The target is a DUF448 domain-containing protein from Actinomycetota.

Target sequence: MAALVIRTCIGCRKRACAAQLVRVATVTRGGAMFAVPDVARRLPGRGAWLHSDLSCLALAERRRVFGRALGCIGPIDIGPIQEHYATQHVVTQHG

Starting nanobody, numbered sequentially like the target: EVQLVESGGGVVQPGGSLRLSCVASRIDFSFNYMAWYRQTPGNQRDWLATIAPSGSAFYADSVKGRFTVSRDNAKNTVYLQMNSLRPEDTALYYCRDETNNYWGQGTLVTVSS

In silico complex, binder last:
Amino acid sequence: MAALVIRTCIGCRKRACAAQLVRVATVTRGGAMFAVPDVARRLPGRGAWLHSDLSCLALAERRRVFGRALGCIGPIDIGPIQEHYATQHVVTQHG
Amino acid sequence: EVQLVESGGGVVQPGGSLRLSCVASRIDFSFNYMAWYRQTPGNQRDWLATIAPSGSAFYADSVKGRFTVSRDNAKNTVYLQMNSLRPEDTALYYCRDETNNYWGQGTLVTVSS
């Protein structure tokens, strides 16, 4: 029995079950702020939610929504999220 | 209708180099993730590389260090520079718009003595 939690994708702005979305959280490394995939959903802070499709990542990037969605004022490096989406073919290809 | 057209394939000796091009028509892909795949007969298409709109690039382990993906958004073109080619790189190479899920028709690369 899975709890039904609904979140809004920051890319396409459509609602979906949280189980179908990637949670994006922030971490600080060496004084720089990064947006990272929170696979275990254990990272603190305001998270954002994004469909696993590159189309939704591209929309979020074009609209520059990560800072606002994550509550960050300064620059944020989205490289970790880009890598997660670009390489998930290798990780999730068990069809 | 969006079309992706690959070119630059051909026959090359082992250790050689080729540069593939993928030109998009009827779409400005400057905000899109673009990728290269390859396929041998009887197998699924293998992911090789993805390039973000910004130019940040990500590679499969099998080609890291030998292949370089790049883009020229003004020309709606993505490139794949392939160095140190091996016989096992022989395949049909495809360009893909990962953002909108469009495929090119492929260009053949043959690495043979």
């Amino acid at each position: 029995m899975a709890a039904l939690v609904i979140r809004t994708c920051i890319g396409c702005r459509k609602r979906a079950c949280a189980a179908q979305l990637v949670r994006v959280a922030t971490v600080t490394r060496g004084g720089a702020m990064f947006a990272v995939p929170d696979v275990a959903r254990r990272l603190p802070g305001r998270g954002a939610w994004l469909h696993s499709d590159l189309s939704c990542l591209a929309l979020a990037e074009r609209r520059r929504v990560f800072g606002r969605a994550l509550g960050c004022i300064g620059p944020i490096d989205i490289g970790p999220i880009q890598e997660h989406y670009a390489t998930q073919h290798v990780v999730t290809q068990h069809g | 209708e969006v079309q992706l057209v690959e070119s630059g394939g051909g026959v090359v000796q082992p250790g050689g180099s080729l540069r593939l091009s993928c030109v998009a028509s009827r779409i400005d892909f400057s905000f899109n993730y673009m990728a290269w795949y390859r396929q041998t007969p009887g197998n699924q298409r293998d992911w090789l590389a993805t390039i973000a709109p910004s130019g940040s690039a990500f590679y499969a382990d099998s080609v890291k260090g030998r292949f370089t993906v790049s883009r020229d958004n003004a020309k709606n073109t993505v490139y794949l520079q392939m160095n140190s080619l091996r016989p096992e790189d022989t395949a049909l190479y495809y360009c893909r718009d990962e953002t909108n899920n469009y495929w090119g028709q492929g260009t053949l690369v043959t690495v043979s003595s």

All structures and changes in binding described here are predicted, not measured.

## Trial 1: position 58

The mutation p.Phe58Ser removes a CDR2 ring that packs against Gln82, Glu83 and Ala86 on a target helix. With it, the binder is predicted to bind much less tightly than the starting sequence, which remains the working design. No reliable pose emerges. Serine is probably too small and polar to cover the same surface.

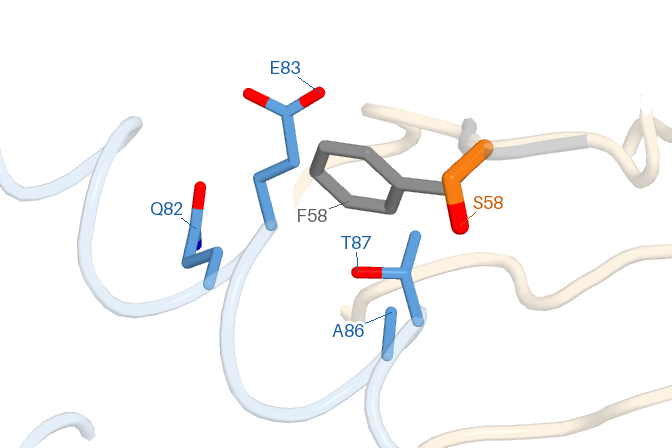
The mutation p.Phe58Ser, overlaid on the earlier pose near target Gln82, Glu83 and Ala86, with the old side chain gray, the new one orange and target residues blue. Here and below, any dashes link polar atoms that lie close in one sampled model; some don't hold up in repeat predictions, and the text doesn't count them.

## Trial 2: position 33

Next, p.Tyr33Asn replaces a CDR1 tyrosine that packs on target Leu54, Leu57, Ala58 and Glu61 and hydrogen bonds to Glu61 and Gln82. In silico, affinity falls far below that of the working design. The complex cannot be modelled with confidence. Asparagine can form hydrogen bonds, but likely lacks the reach and ring surface to link the two target helices.

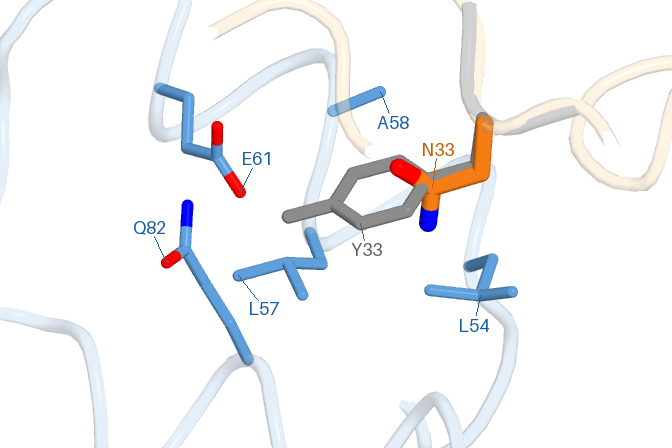
The mutation p.Tyr33Asn, overlaid on the earlier pose near target Leu54, Glu61 and Gln82.

## Trial 3: positions 31, 54 and 58

In p.Phe31Tyr + p.Ser54Thr + p.Phe58Tyr, the original residues respectively rest on target Arg62, graze Gln82 and cover Gln82, Glu83 and Ala86. Introducing these mutations lowers predicted affinity. Tyr31 and Thr54 keep their predecessors' contacts, but Tyr58 trades Gln82 for Thr87, and the binder's Tyr33 loses its hydrogen bond to Gln82. A looser hold on that glutamine may be the cost, though no single mutation can be blamed.

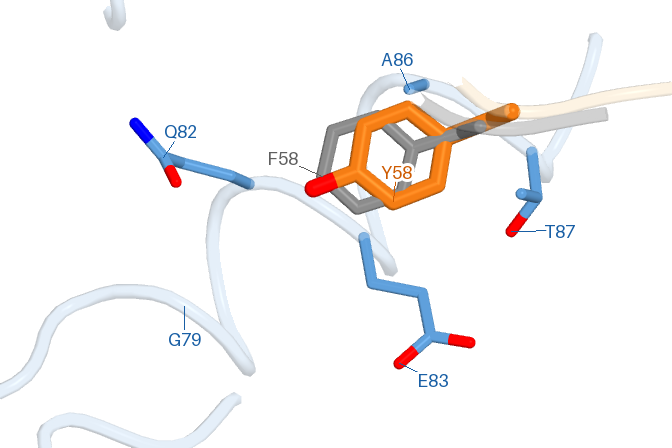
The mutation p.Phe58Tyr beside target Gln82, Glu83, Ala86 and Thr87.

## Trial 4: positions 31, 54 and 58

The set p.Phe31Tyr + p.Ser54Asp + p.Phe58Ile alters the same contacts with target Arg62 and the Gln82 helix. If it were made, binding would be expected to suffer severely. There is no dependable pose to inspect. Exchanging the flat ring at 58 for a branched chain is a plausible cause, but the other mutations may contribute.

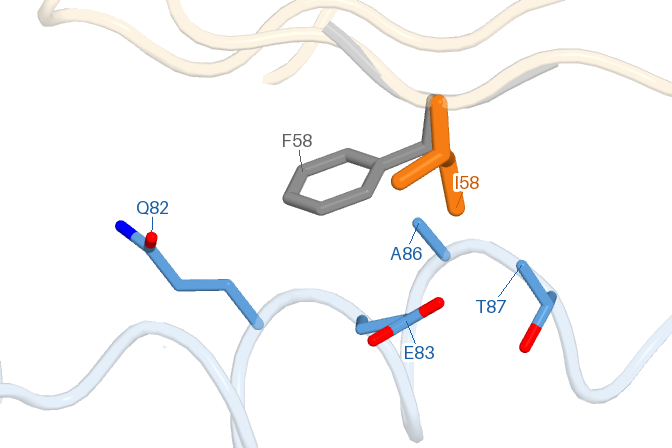
The mutation p.Phe58Ile, overlaid on the earlier pose near target Gln82, Glu83 and Ala86.

## Trial 5: positions 33, 50 and 58

The set p.Tyr33Gln + p.Thr50Arg + p.Phe58Val replaces the tyrosine linking the target helices, a threonine lying on target Ala86, and the phenylalanine sharing that alanine. With these mutations, the modelled binder holds the target far less tightly. Its placement is uncertain. Losing both rings could be enough, and a long, charged arginine may also fit poorly against alanine.

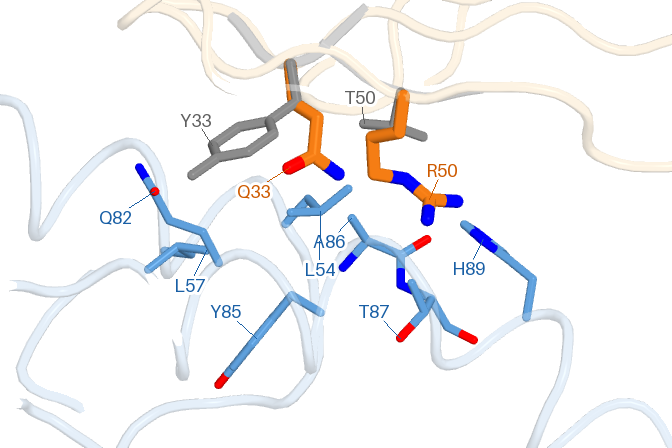
The mutations p.Tyr33Gln + p.Thr50Arg, overlaid on the earlier pose near target Leu54, Gln82 and Ala86.

## Trial 6: position 98

In CDR3, p.Glu98Leu replaces a glutamate that packs on target Leu54. The variant's computed affinity declines relative to the working design. Leu98 still meets that leucine, but the binder's framework Trp47 loses contact with target His89. Pairing two hydrophobic side chains apparently does not make up for a disturbance elsewhere.

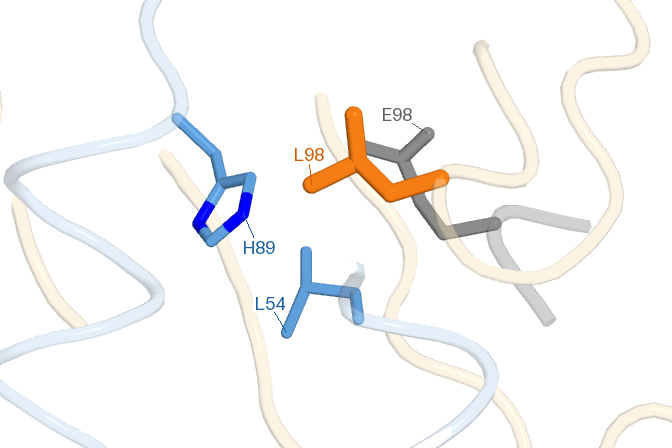
The mutation p.Glu98Leu with target Leu54 and His89.

## Trial 7: position 54

The mutation p.Ser54Arg lengthens a CDR2 side chain that only brushes target Gln82. Introducing it raises predicted affinity, and the variant becomes the working design. Arg54 lies near target Arg64, where like charges should repel, so the contacts do not explain the gain.

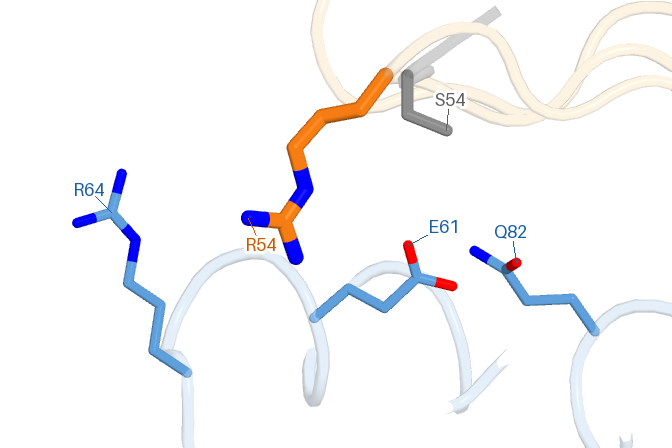
The mutation p.Ser54Arg among target Glu61, Arg64 and Gln82.

## Trial 8: positions 31, 54 and 58

The set p.Phe31Tyr + p.Arg54Lys + p.Phe58Tyr adds hydroxyls to the rings on target Arg62 and the Gln82 helix, and replaces the arginine near target Arg64. These mutations would be expected to compromise binding. Both tyrosines preserve the packing, Lys54 finds no stable partner, and the binder's Thr99 gains target Ala58. The contacts offer no clear cause, although this tyrosine pair also features in the decline in trial 3.

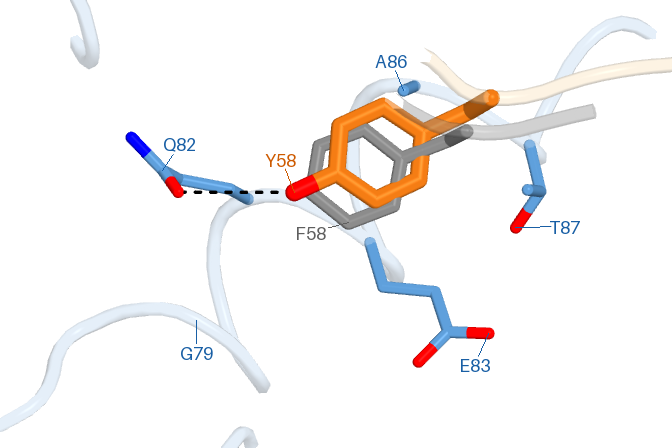
The mutation p.Phe58Tyr against target Gln82, Glu83 and Ala86.

## Trial 9: positions 30 and 99

In p.Ser30Glu + p.Thr99Val, the CDR1 serine has no lasting target contact, while the CDR3 threonine packs on target Ser55. With both mutations, the binder is predicted to bind more tightly, and this becomes the working design. Glu30 makes no steady contact either, and Val99 stays on Ser55, but the binder's Asp28 gains a salt bridge to target Arg62. That charge pair may explain the improvement, though either mutation could be responsible.

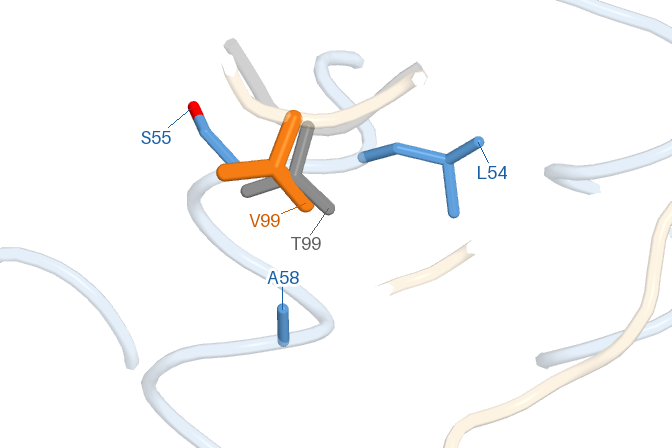
The mutation p.Thr99Val near target Leu54, Ser55 and Ala58.

## Trial 10: positions 28 and 58

The pair p.Asp28Ile + p.Phe58Leu replaces the aspartate bridging to target Arg62 and the ring on Gln82, Glu83 and Ala86. In silico, affinity drops steeply. No trustworthy pose results. Isoleucine cannot form a salt bridge and leucine lacks a flat aromatic face, so both losses may matter.

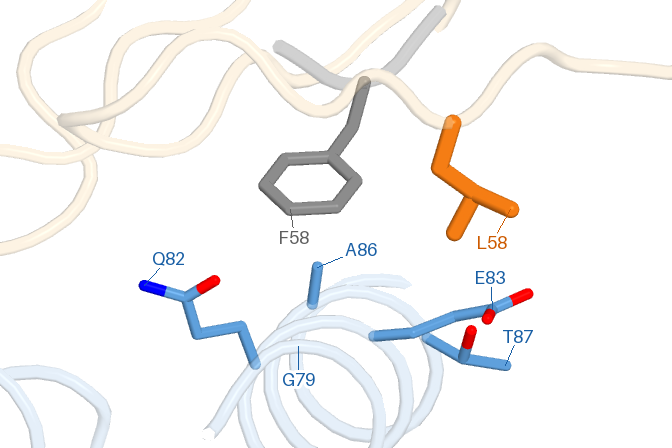
The mutation p.Phe58Leu near target Gln82, Glu83 and Ala86.

## Trial 11: positions 50 and 58

The pair p.Thr50Leu + p.Phe58Gly enlarges one residue on target Ala86 and strips the side chain from another, which also covers Gln82 and Glu83. Introducing it lowers predicted affinity.

The pose shifts, with Leu50 reaching target Leu54, Ala86 and His89 while Gly58 only skims Ala86 and Thr87. The binder's Arg54 forms a salt bridge to Asp77, Phe31 gains Glu61, and Ser56 gains Glu83. However, its Tyr33 loses Ala58 and the bond to Gln82, and Trp47 leaves Thr87. The new contacts may partly offset the missing ring.

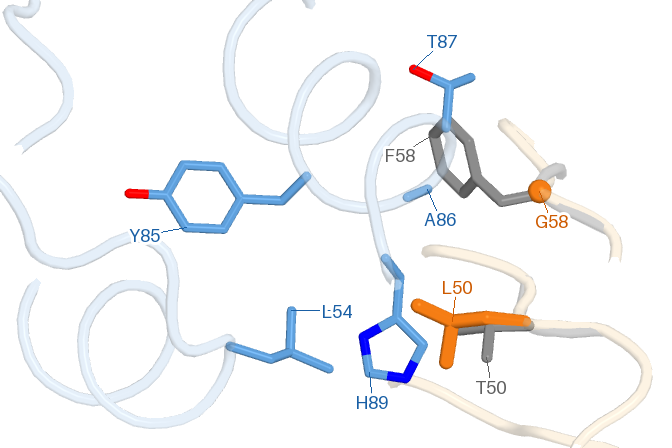
The mutations p.Thr50Leu + p.Phe58Gly near target Leu54, Ala86 and His89, with the old binder overlaid on the new pose.

## Trial 12: position 56

The mutation p.Ser56Arg replaces a CDR2 serine in slight contact with target Gln82. If it were made, predicted binding would be essentially untouched, so the working design keeps serine. Arg56 forms a salt bridge to target Asp77 and packs on Gly79. The cost of desolvating and ordering a flexible arginine may cancel those gains.

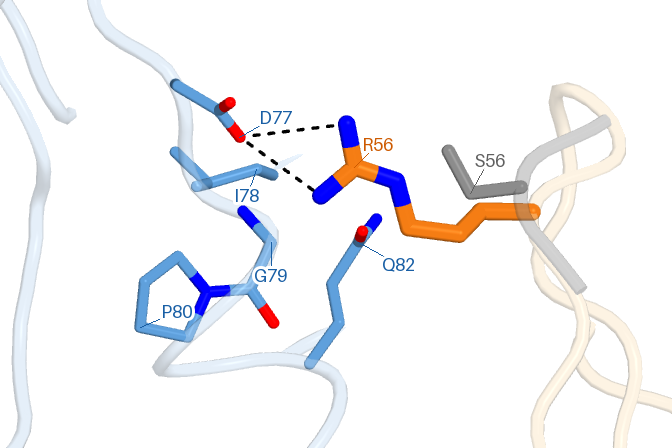
The mutation p.Ser56Arg beside target Asp77, Gly79 and Gln82.

## Trial 13: positions 32, 53 and 54

In p.Asn32Thr + p.Pro53Leu + p.Arg54Asn, the asparagine has no regular target partner, the proline grazes target Glu61, and the arginine sits near target Arg64. With these mutations, the modelled binder binds more tightly and becomes the working design.

Thr32 remains without a partner, and Leu53 lightly touches target Ala58, Glu61 and Arg62. The binder's Asn54 and Ser56 now both hydrogen bond to Gln82, while Tyr33 gives up its own bond there and its contact with Leu57. Val99 gains target Leu54. Replacing a like-charge pairing with hydrogen bonds plausibly helps, but the credit belongs to the set.

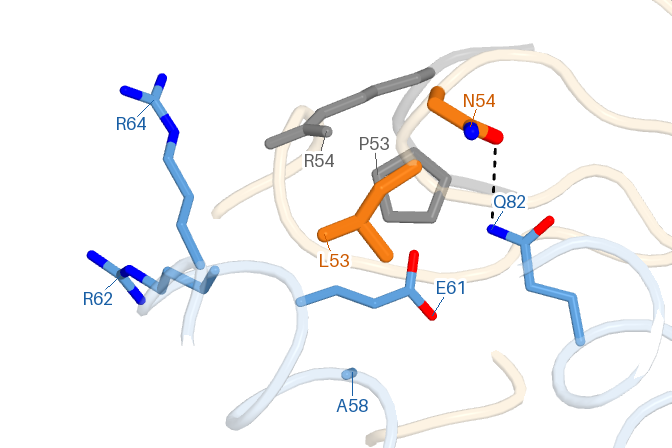
The mutations p.Pro53Leu + p.Arg54Asn near target Glu61, Arg62, Arg64 and Gln82.

## Trial 14: positions 33, 50 and 98

The set p.Tyr33Ile + p.Thr50Trp + p.Glu98Arg replaces the tyrosine on target Leu54 and Glu61, the threonine on Ala86 and the glutamate on Leu54. Computed affinity falls far below that of the working design.

In a shifted pose, all three new residues touch target Leu54. Trp50 also packs on Tyr85 and Ala86, and Arg98 hydrogen bonds to the backbone of His89. Yet Ile33 misses Glu61, and the binder's Trp47 and Val99 lose Thr87 and Leu54, respectively. Added bulk may displace the binder just as it loses a key hydrogen bond.

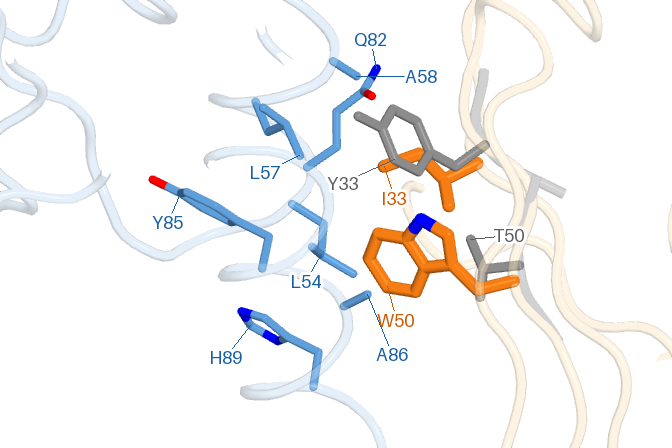
The mutations p.Tyr33Ile + p.Thr50Trp near target Leu54, Tyr85 and Ala86.

## Trial 15: positions 31, 50 and 58

The set p.Phe31Asp + p.Thr50Leu + p.Phe58Tyr changes residues packed on target Arg62, Ala86 and the Gln82 helix, respectively. Introducing it lowers predicted affinity.

Asp31 forms a salt bridge to Arg62, Leu50 adds target Leu54, and Tyr58 hydrogen bonds to Gln82 and the Gly79 backbone. The binder's Tyr33 regains Leu57, and Glu98 bonds to His89. However, its Asp28 loses the bridge to Arg62, Trp47 leaves Thr87, and Val99 leaves Leu54. The new interactions seem to come at the expense of established ones.

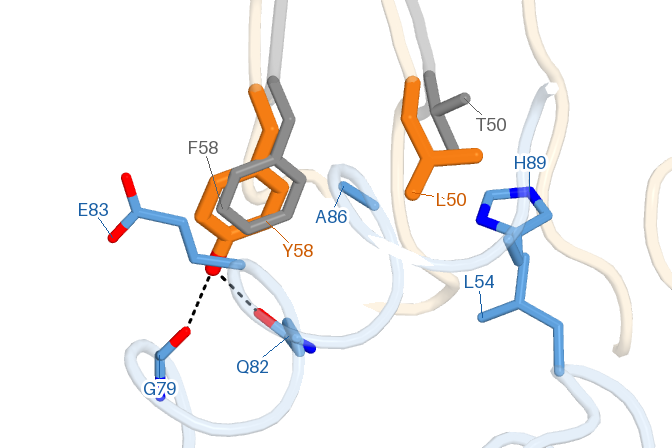
The mutations p.Thr50Leu + p.Phe58Tyr near target Leu54, Gly79, Gln82 and Ala86.

## Trial 16: position 31

The mutation p.Phe31Gly removes the ring resting on target Arg62. Binding would be expected to stay about the same, and the working design keeps phenylalanine. Gly31 makes only glancing contact with target Ala58 and Arg62, while the binder's Tyr37 gains His89. The ring seems to contribute little, or its loss is compensated.

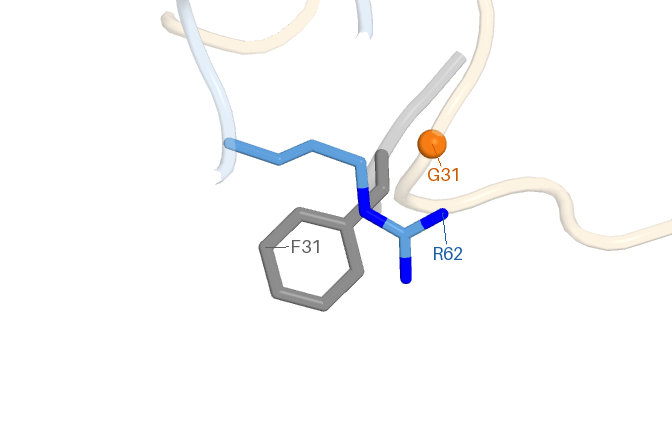
The mutation p.Phe31Gly beside target Arg62.

## Trial 17: position 31

The mutation p.Phe31Ile puts a branched chain in place of the same ring on target Arg62. With it, the binder is predicted to bind less tightly. Ile31 still packs on Arg62, but the binder's Asp28 loses its salt bridge there. Since glycine is tolerated, the likely problem is isoleucine's shape disturbing that charge pair.

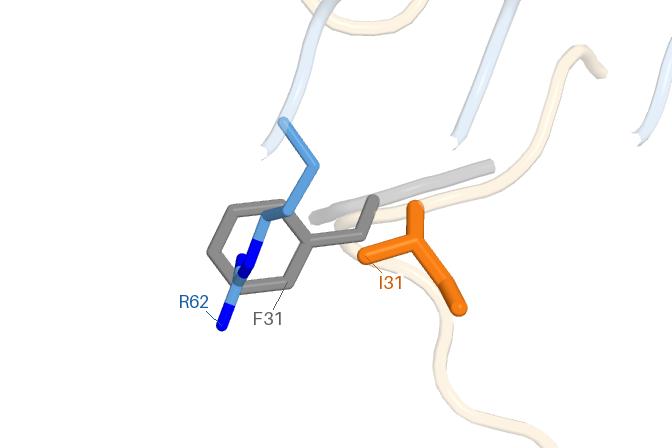
The mutation p.Phe31Ile beside target Arg62.

## What the predictions favor

The best design comes from trial 13 and carries p.Ser30Glu + p.Asn32Thr + p.Pro53Leu + p.Ser54Asn + p.Thr99Val. Its interface is modelled with confidence, and its predicted binding is far better than the starting nanobody's.

Final sequence: EVQLVESGGGVVQPGGSLRLSCVASRIDFEFTYMAWYRQTPGNQRDWLATIALNGSAFYADSVKGRFTVSRDNAKNTVYLQMNSLRPEDTALYYCRDEVNNYWGQGTLVTVSS

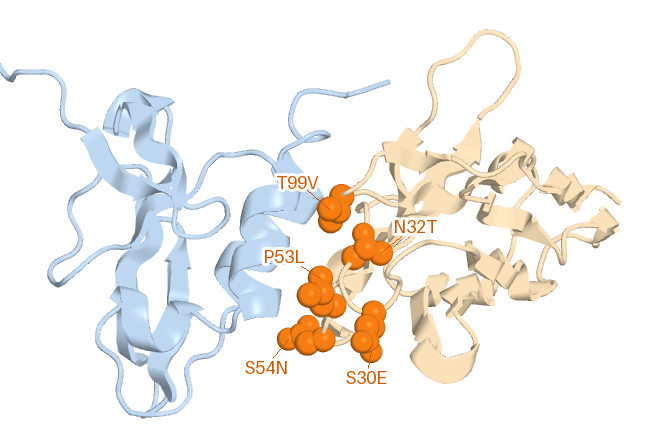
The final complex, with the target pale blue, the binder pale orange and side chains that differ from the start as orange spheres.

The predictions favor two aromatic anchors on the binder: Tyr33, which packs on target Leu54 and hydrogen bonds to Glu61, and Phe58, which covers Gln82, Glu83 and Ala86. Every variant replacing either fares worse, though most carry other mutations too.

Around these anchors, the favored design offers target Arg62 an acidic Asp28 and offers Gln82 the small polar side chains of Asn54 and Ser56. Its compact Thr50 lies on Ala86, Trp47 rests on Thr87, and Glu98 and Val99 pack against target Leu54. Position 31 accepts phenylalanine or glycine.

The predictions argue against isoleucine at 31, leucine at 98 and, on evidence from combined mutations only, larger residues at 50. An extra salt bridge or hydrogen bond is no guarantee of better predicted binding, especially when it displaces an existing contact.